Mutations in a minibinder against a SinR family protein

The target was a bacterial protein of the SinR family, possibly a single domain of it, and the binder was a helical protein of 88 residues.

Target sequence: MRVYSVNYDLNRPGQNYAGLISELENSPNWWHFLKSSWLIATFETPEQLWDRISPHIDKSDTVLIIEVVNRSAGWMSQEAWDWINVNVRRAA

Starting binder sequence: SYEELVKFLEEAIKAVEELKDDPEAVRKVIAIARKALRVVPKGLKYVRRQFSILLDLANRTDDQELVLQAALNHLKTARERVREARAQ

Backbone model:
Amino acid sequence: MRVYSVNYDLNRPGQNYAGLISELENSPNWWHFLKSSWLIATFETPEQLWDRISPHIDKSDTVLIIEVVNRSAGWMSQEAWDWINVNVRRAA
Amino acid sequence: SYEELVKFLEEAIKAVEELKDDPEAVRKVIAIARKALRVVPKGLKYVRRQFSILLDLANRTDDQELVLQAALNHLKTARERVREARAQ
Repeated sequence: MRVYSVNYDLNRPGQNYAGLISELENSPNWWHFLKSSWLIATFETPEQLWDRISPHIDKSDTVLIIEVVNRSAGWMSQEAWDWINVNVRRAA
Repeated sequence: SYEELVKFLEEAIKAVEELKDDPEAVRKVIAIARKALRVVPKGLKYVRRQFSILLDLANRTDDQELVLQAALNHLKTARERVREARAQ
């Protein structure tokens, strides 16, 4: 199972936003750590995850799906760090 | 009724929170997800999908900590959607 960071900037966040949120929450596990940034734990490839969320994205939007490993630093709640440590594979 | 569903989901959340360090936690999460699919009406498709996803995850991994964390996410999402449906 892999973890992706899903990051987006939506020009028209209305109904597209609700659909995008619903599809991201349909993942095996997830953490919505910033308004427009998620960590998604899934068995899917990046292409399969893209296929799932792209119906809710239009051509003016910017979206990045990128696989992550646990080599990180930052300022977040302990709950967020706990999620990362459980779900995100450590860097080799 | 929606009130009964919310109560079921709240009790399930509490039960999952108490499964920390339980050696049968994954099996018990599977049982909770199966019961939810019997209890949640077919018309609440998004709510039911939360439990289908959780059940698939719990059957594909023995990572107990991950399954328990995912279970809370799906149960809390389901509870919120039932609460929204009740308010309409």

The site on the target comprised helical residues S22, E25, N26, E79, W83, V86 and N87, strand residues N29 and W30, and loop residues M1, S27, P28 and F43. The binder's third helix lay along S22, N26, P28 and F43, while its fourth reached across N29 and W30 to V86 and N87. All structures and binding effects described here came from calculation rather than experiment. Each trial mutated the running best, initially the starting binder, and was compared with it.

The first trial changed R to Y at position 60 and A to L at position 70, and was predicted to be very harmful. R60, in the third helix, had rested against target F43, and A70, in the fourth, against target N29. The variant could not be placed reliably on the target. Leucine may have crowded a space suited to alanine, but the two effects were not separated.

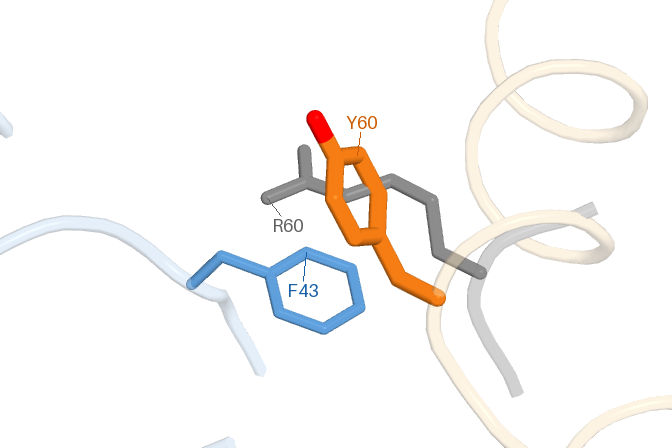
R to Y at position 60 near target F43, with the variant laid onto the earlier pose; the old side chain is gray, the new one orange and target residues blue. The close-ups each come from a single predicted structure, whose polar contacts are dashed; only those that persist from model to model count as bonds in the text.

Trial 2 combined E to L at position 65, L to F at position 66 and Q to E at position 69, and scored far below the running best. In the fourth helix, E65 had touched target V86, L66 had touched target M1, and Q69 had hydrogen-bonded to target N29, W83 and N87. No dependable binding mode emerged. Glutamate lacks the hydrogen-bond donor of glutamine and adds a charge, either of which might have disturbed this network.

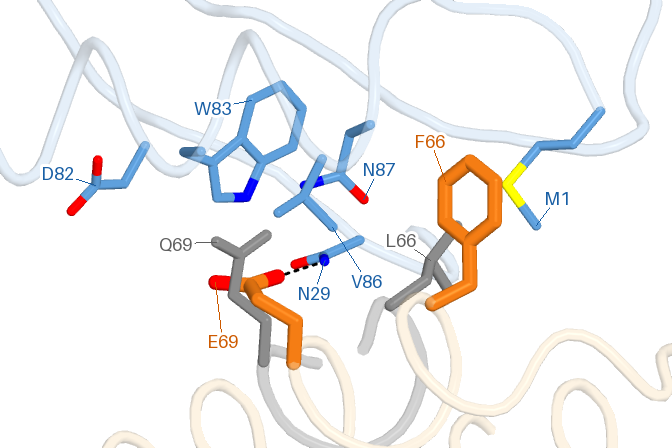
Q to E at position 69 and L to F at position 66, with target M1, N29, W83, V86 and N87.

In trial 3, I to G at position 53, R to L at position 60 and Q to A at position 69 were predicted to destabilize the complex severely. The variant's placement was uncertain. Glycine removed the side chain that had lain against target N26 and tends to weaken helices, leucine shortened the reach toward target F43, and alanine could not supply the hydrogen bonds of Q69. Any of these could have contributed.

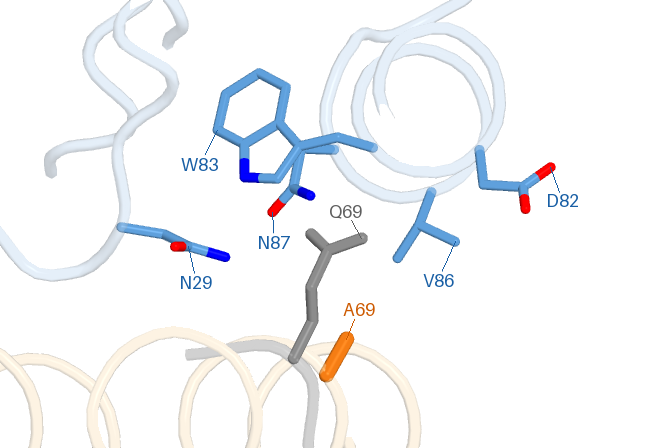
Q to A at position 69, with target N29, W83, V86 and N87.

Trial 4 introduced L to F at position 57 and Q to S at position 69, and predicted affinity was higher. F57 occupied the same hydrophobic patch as leucine, formed by target M1, P28 and F43. S69 kept hydrogen bonds to target N29 and N87 but gave up glutamine's contacts with W83 and V86. Binder L66 shifted from target M1 to V86, binder H74 gained contact with target W30, and binder Y46 lost its bond to the target S22 backbone. A shorter polar residue may have let the helix settle more favorably. This variant became the running best.

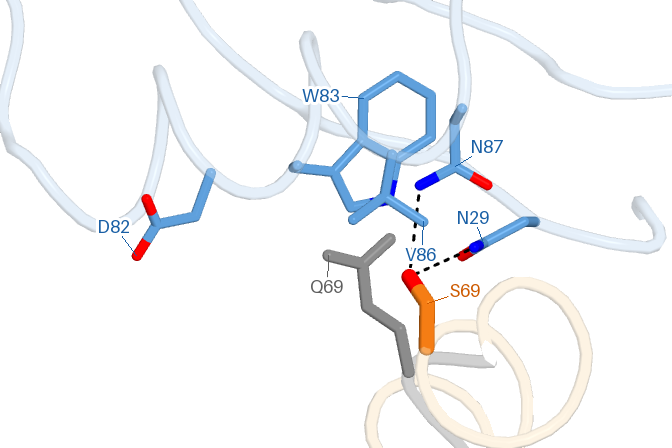
Q to S at position 69, with target N29, W83, V86 and N87.

I to W at position 53 and E to L at position 65, in trial 5, were predicted to be strongly harmful. W53 stayed against target N26 and hydrogen-bonded to it, but binder Q50 lost its own bond to that residue. L65 only grazed target V86. A new salt bridge between binder K76 and target E79, and renewed contact of binder L66 with target M1, did not compensate. The bulky indole may have fitted poorly beside N26.

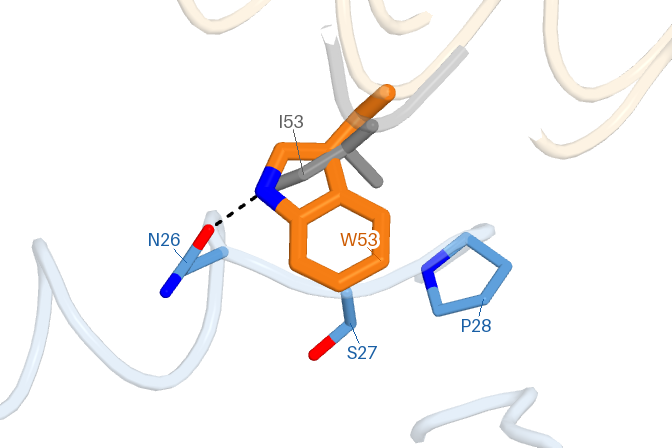
I to W at position 53, with target N26, S27 and P28.

Trial 6 made A to M at position 70 and N to M at position 73, and predicted affinity was much lower. A70 had sat against target N29, while N73 had hydrogen-bonded to N29 and the W30 backbone and rested on W30. The variant had no trustworthy pose. Methionine could not reproduce asparagine's polar pairing with the target strand, and probably demanded too much room at position 70.

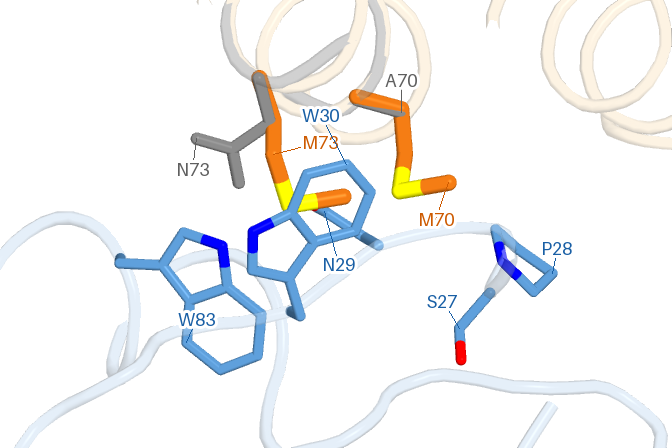
N to M at position 73 and A to M at position 70, laid onto the earlier pose, with target P28, N29 and W30.

Y to R at position 46 with R to K at position 60, in trial 7, was predicted to be harmless but brought no gain. Y46 had lain against target S22 and hydrogen-bonded to E25, whereas arginine scarcely reached S22. K60 preserved the contact with target F43, presumably through its similar aliphatic stem. Binder Q50 lost its bond to target N26, and binder L66 regained target M1. The tyrosine's contacts thus appeared dispensable.

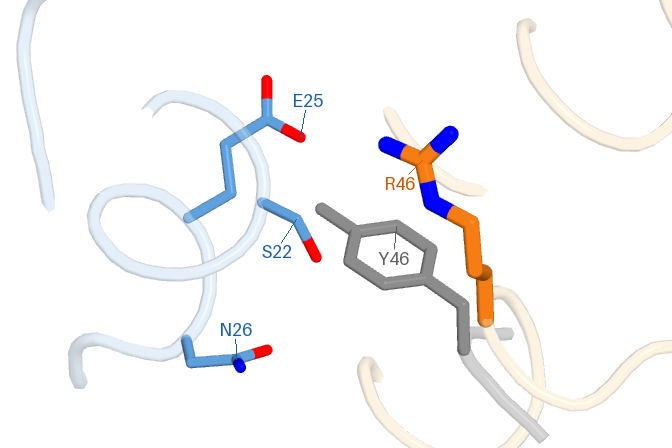
Y to R at position 46, with target S22, E25 and N26.

Trial 8 changed Y to L at position 46, R to M at position 49 and I to H at position 53, and scored far below the running best. L46 lost the bond to target E25 and most of the contact with S22, while M49 and H53 both remained against target N26. The contacts did not explain so large a drop. Since tyrosine had already proved replaceable, poorer packing around N26 was one possibility.

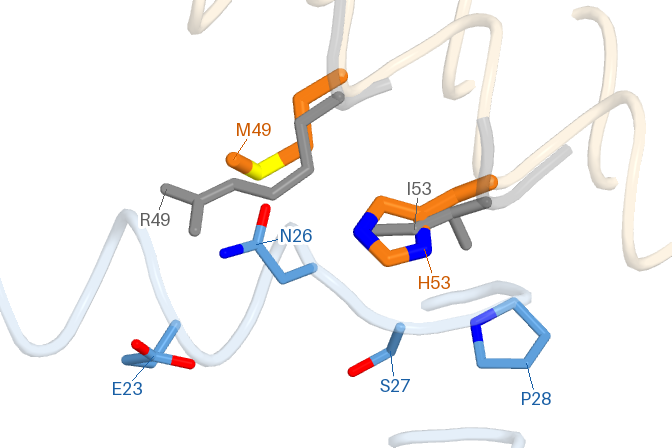
I to H at position 53 and R to M at position 49, with target E23, N26, S27 and P28.

Predicted affinity was essentially unchanged in trial 9, which made R to E at position 49 and Q to K at position 50. E49 largely withdrew from target N26. K50 exchanged glutamine's hydrogen bond to N26 for one to the target E25 backbone, and binder L66 again touched target M1. This stretch of the third helix seemed to accept different polar residues, even with a charge reversed.

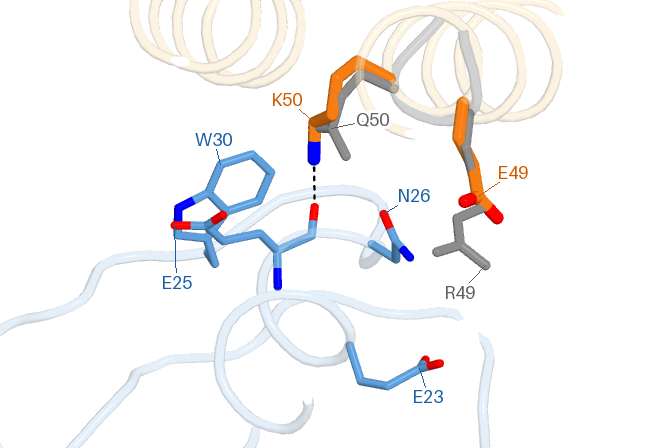
Q to K at position 50 and R to E at position 49, with target E23, E25 and N26.

Trial 10 paired S to E at position 69 with A to G at position 70, which was predicted to destabilize the complex greatly. S69 had bonded to target N29 and N87, and A70 had touched N29, but the variant could not be positioned with confidence. Glutamate may have brought an unpartnered charge into the interface, while glycine removed a contacting methyl group and may have loosened the helix.

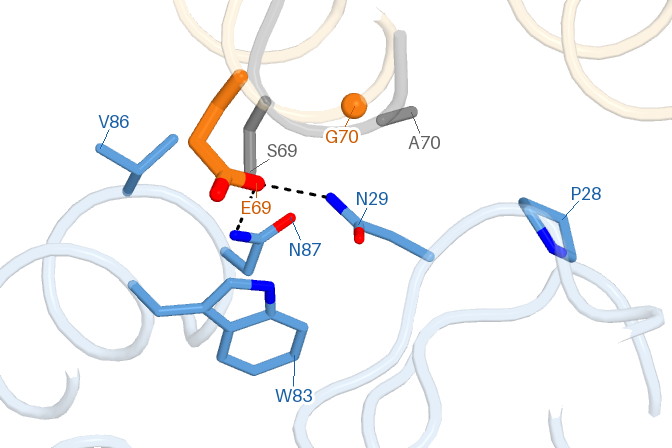
S to E at position 69 and A to G at position 70, with target N29, W83, V86 and N87.

In trial 11, F to L at position 57 and E to M at position 65 scored about level with the running best. Leucine still met target M1, P28 and F43, and methionine still met target V86. Binder L66 moved from target V86 and N87 to M1. Either hydrophobic residue apparently suited position 57, which suggested, without isolating it, that serine had mattered more in trial 4.

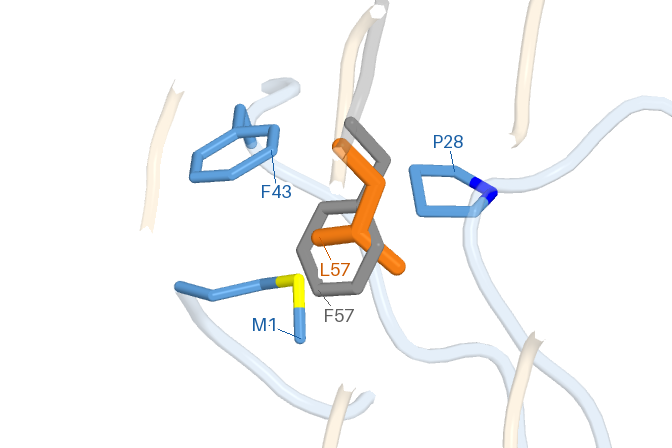
F to L at position 57, with target M1, P28 and F43.

Trial 12, E to Q at position 65 with S to M at position 69, was predicted to be harmful. Q65 retained the contact with target V86. M69 lay against target D82, W83 and V86 but lost serine's hydrogen bonds to N29 and N87. Neither this packing nor a new salt bridge from binder R49 to target E23 offset the change, implying that position 69 was better served by hydrogen bonding than by hydrophobic bulk.

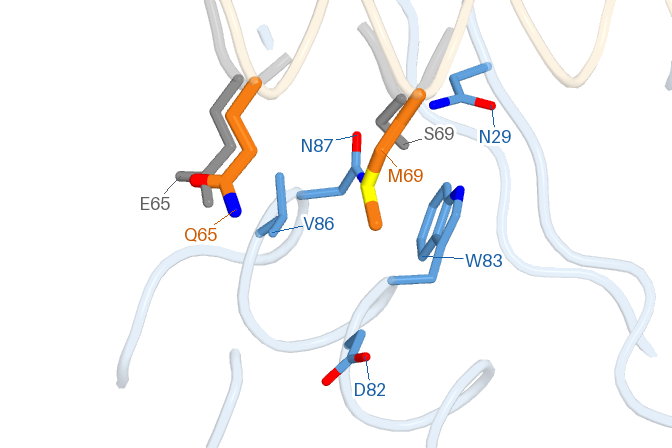
S to M at position 69 and E to Q at position 65, with target N29, D82, W83, V86 and N87.

With N to T at position 73 and H to I at position 74, predicted affinity in trial 13 was far lower. N73 had bonded to target N29 and W30, and H74 to the backbone of target S27 and P28. No reliable complex was obtained. Threonine was probably too short to replace asparagine, isoleucine had no polar group to offer, and both are beta-branched residues less suited to helices.

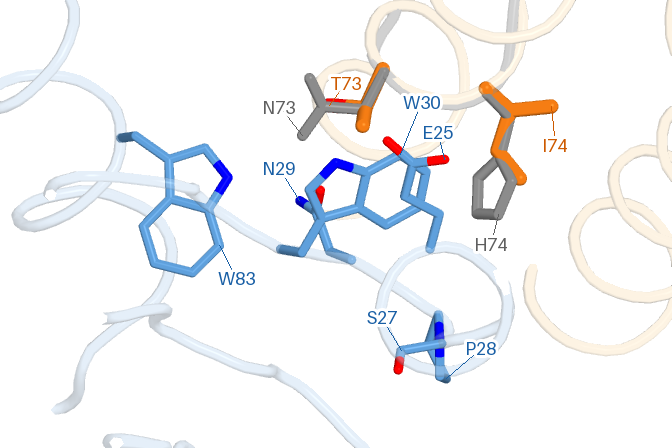
H to I at position 74 and N to T at position 73, laid onto the earlier pose, with target S27, P28, N29 and W30.

Trial 14 tested E to M at position 65 and T to D at position 77, which were predicted to be neutral. M65 kept the contact with target V86. D77, like threonine, touched target W30, but it also placed a negative charge near target E25. Any repulsion was apparently small or offset.

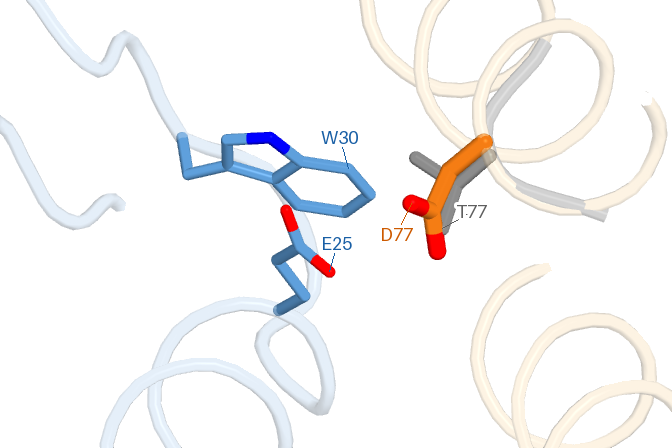
T to D at position 77, with target E25 and W30.

Trial 15 combined R to E at position 27, H to K at position 74 and L to A at position 75, and was predicted to stabilize the complex. Binder positions 27, in the second helix, and 75, in the fourth, had no persistent target contact before or after. Histidine had bonded to the backbone of target S27 and P28 and touched W30; lysine instead bonded to the backbone of E25 and S27. Binder I53, L66 and N73 gained packing against target P28, M1 and N29, respectively. Lysine's flexible, positive side chain plausibly suited the backbone carbonyls, although the other mutations may have acted indirectly. All three were carried into the new running best.

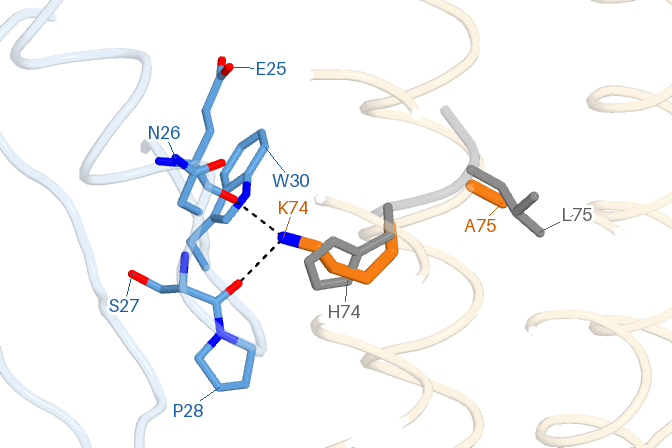
H to K at position 74 and L to A at position 75, with target E25, S27, P28 and W30.

A to Q at position 12 and Q to R at position 64, in trial 16, left predicted affinity about the same. These positions, in the first and fourth helices, made no lasting contact with the target in either form, consistent with their lack of effect.

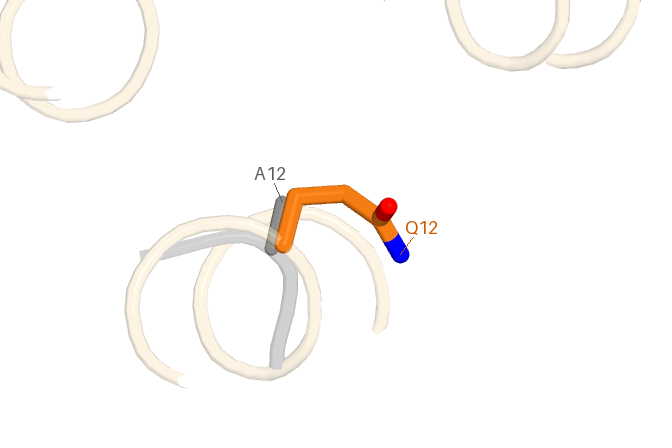
A to Q at position 12, with no target residue near enough to be drawn.

The best design overall came from trial 15 and scored far above the starting binder, with a confidently predicted interface. It carried F57 and S69 from trial 4, together with E27, K74 and A75.

Final binder sequence: SYEELVKFLEEAIKAVEELKDDPEAVEKVIAIARKALRVVPKGLKYVRRQFSILLDFANRTDDQELVLSAALNKAKTARERVREARAQ

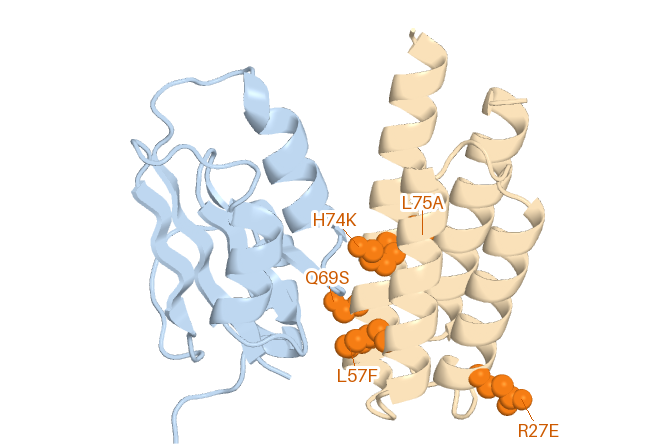
The final complex, with the target pale blue, the binder pale orange and side chains that differ from the start as orange spheres.

Against this target, the predictions favored a polar fourth helix beside a hydrophobic contact on the third. Binder position 69 suited an uncharged hydrogen-bonding residue such as serine, facing target N29 and N87, with alanine at 70 and asparagine at 73 against the N29 and W30 strand. Position 74 suited a donor such as lysine for the target backbone at E25 and S27, while binder R81, never varied, paired with target E25. On the third helix, the predictions favored isoleucine at 53 against target N26 and P28, phenylalanine or leucine at 57 against M1, P28 and F43, and arginine or lysine at 60. Positions 46, 49, 50, 65 and 77 tolerated some substitutions. The designs predicted to bind less well carried glycine or an aromatic residue at 53, glutamate or a nonpolar residue at 69, a replacement for alanine at 70, or residues at 73 and 74 unlikely to keep their hydrogen bonds. Because mutations were always tested in combination, these preferences remained inferences.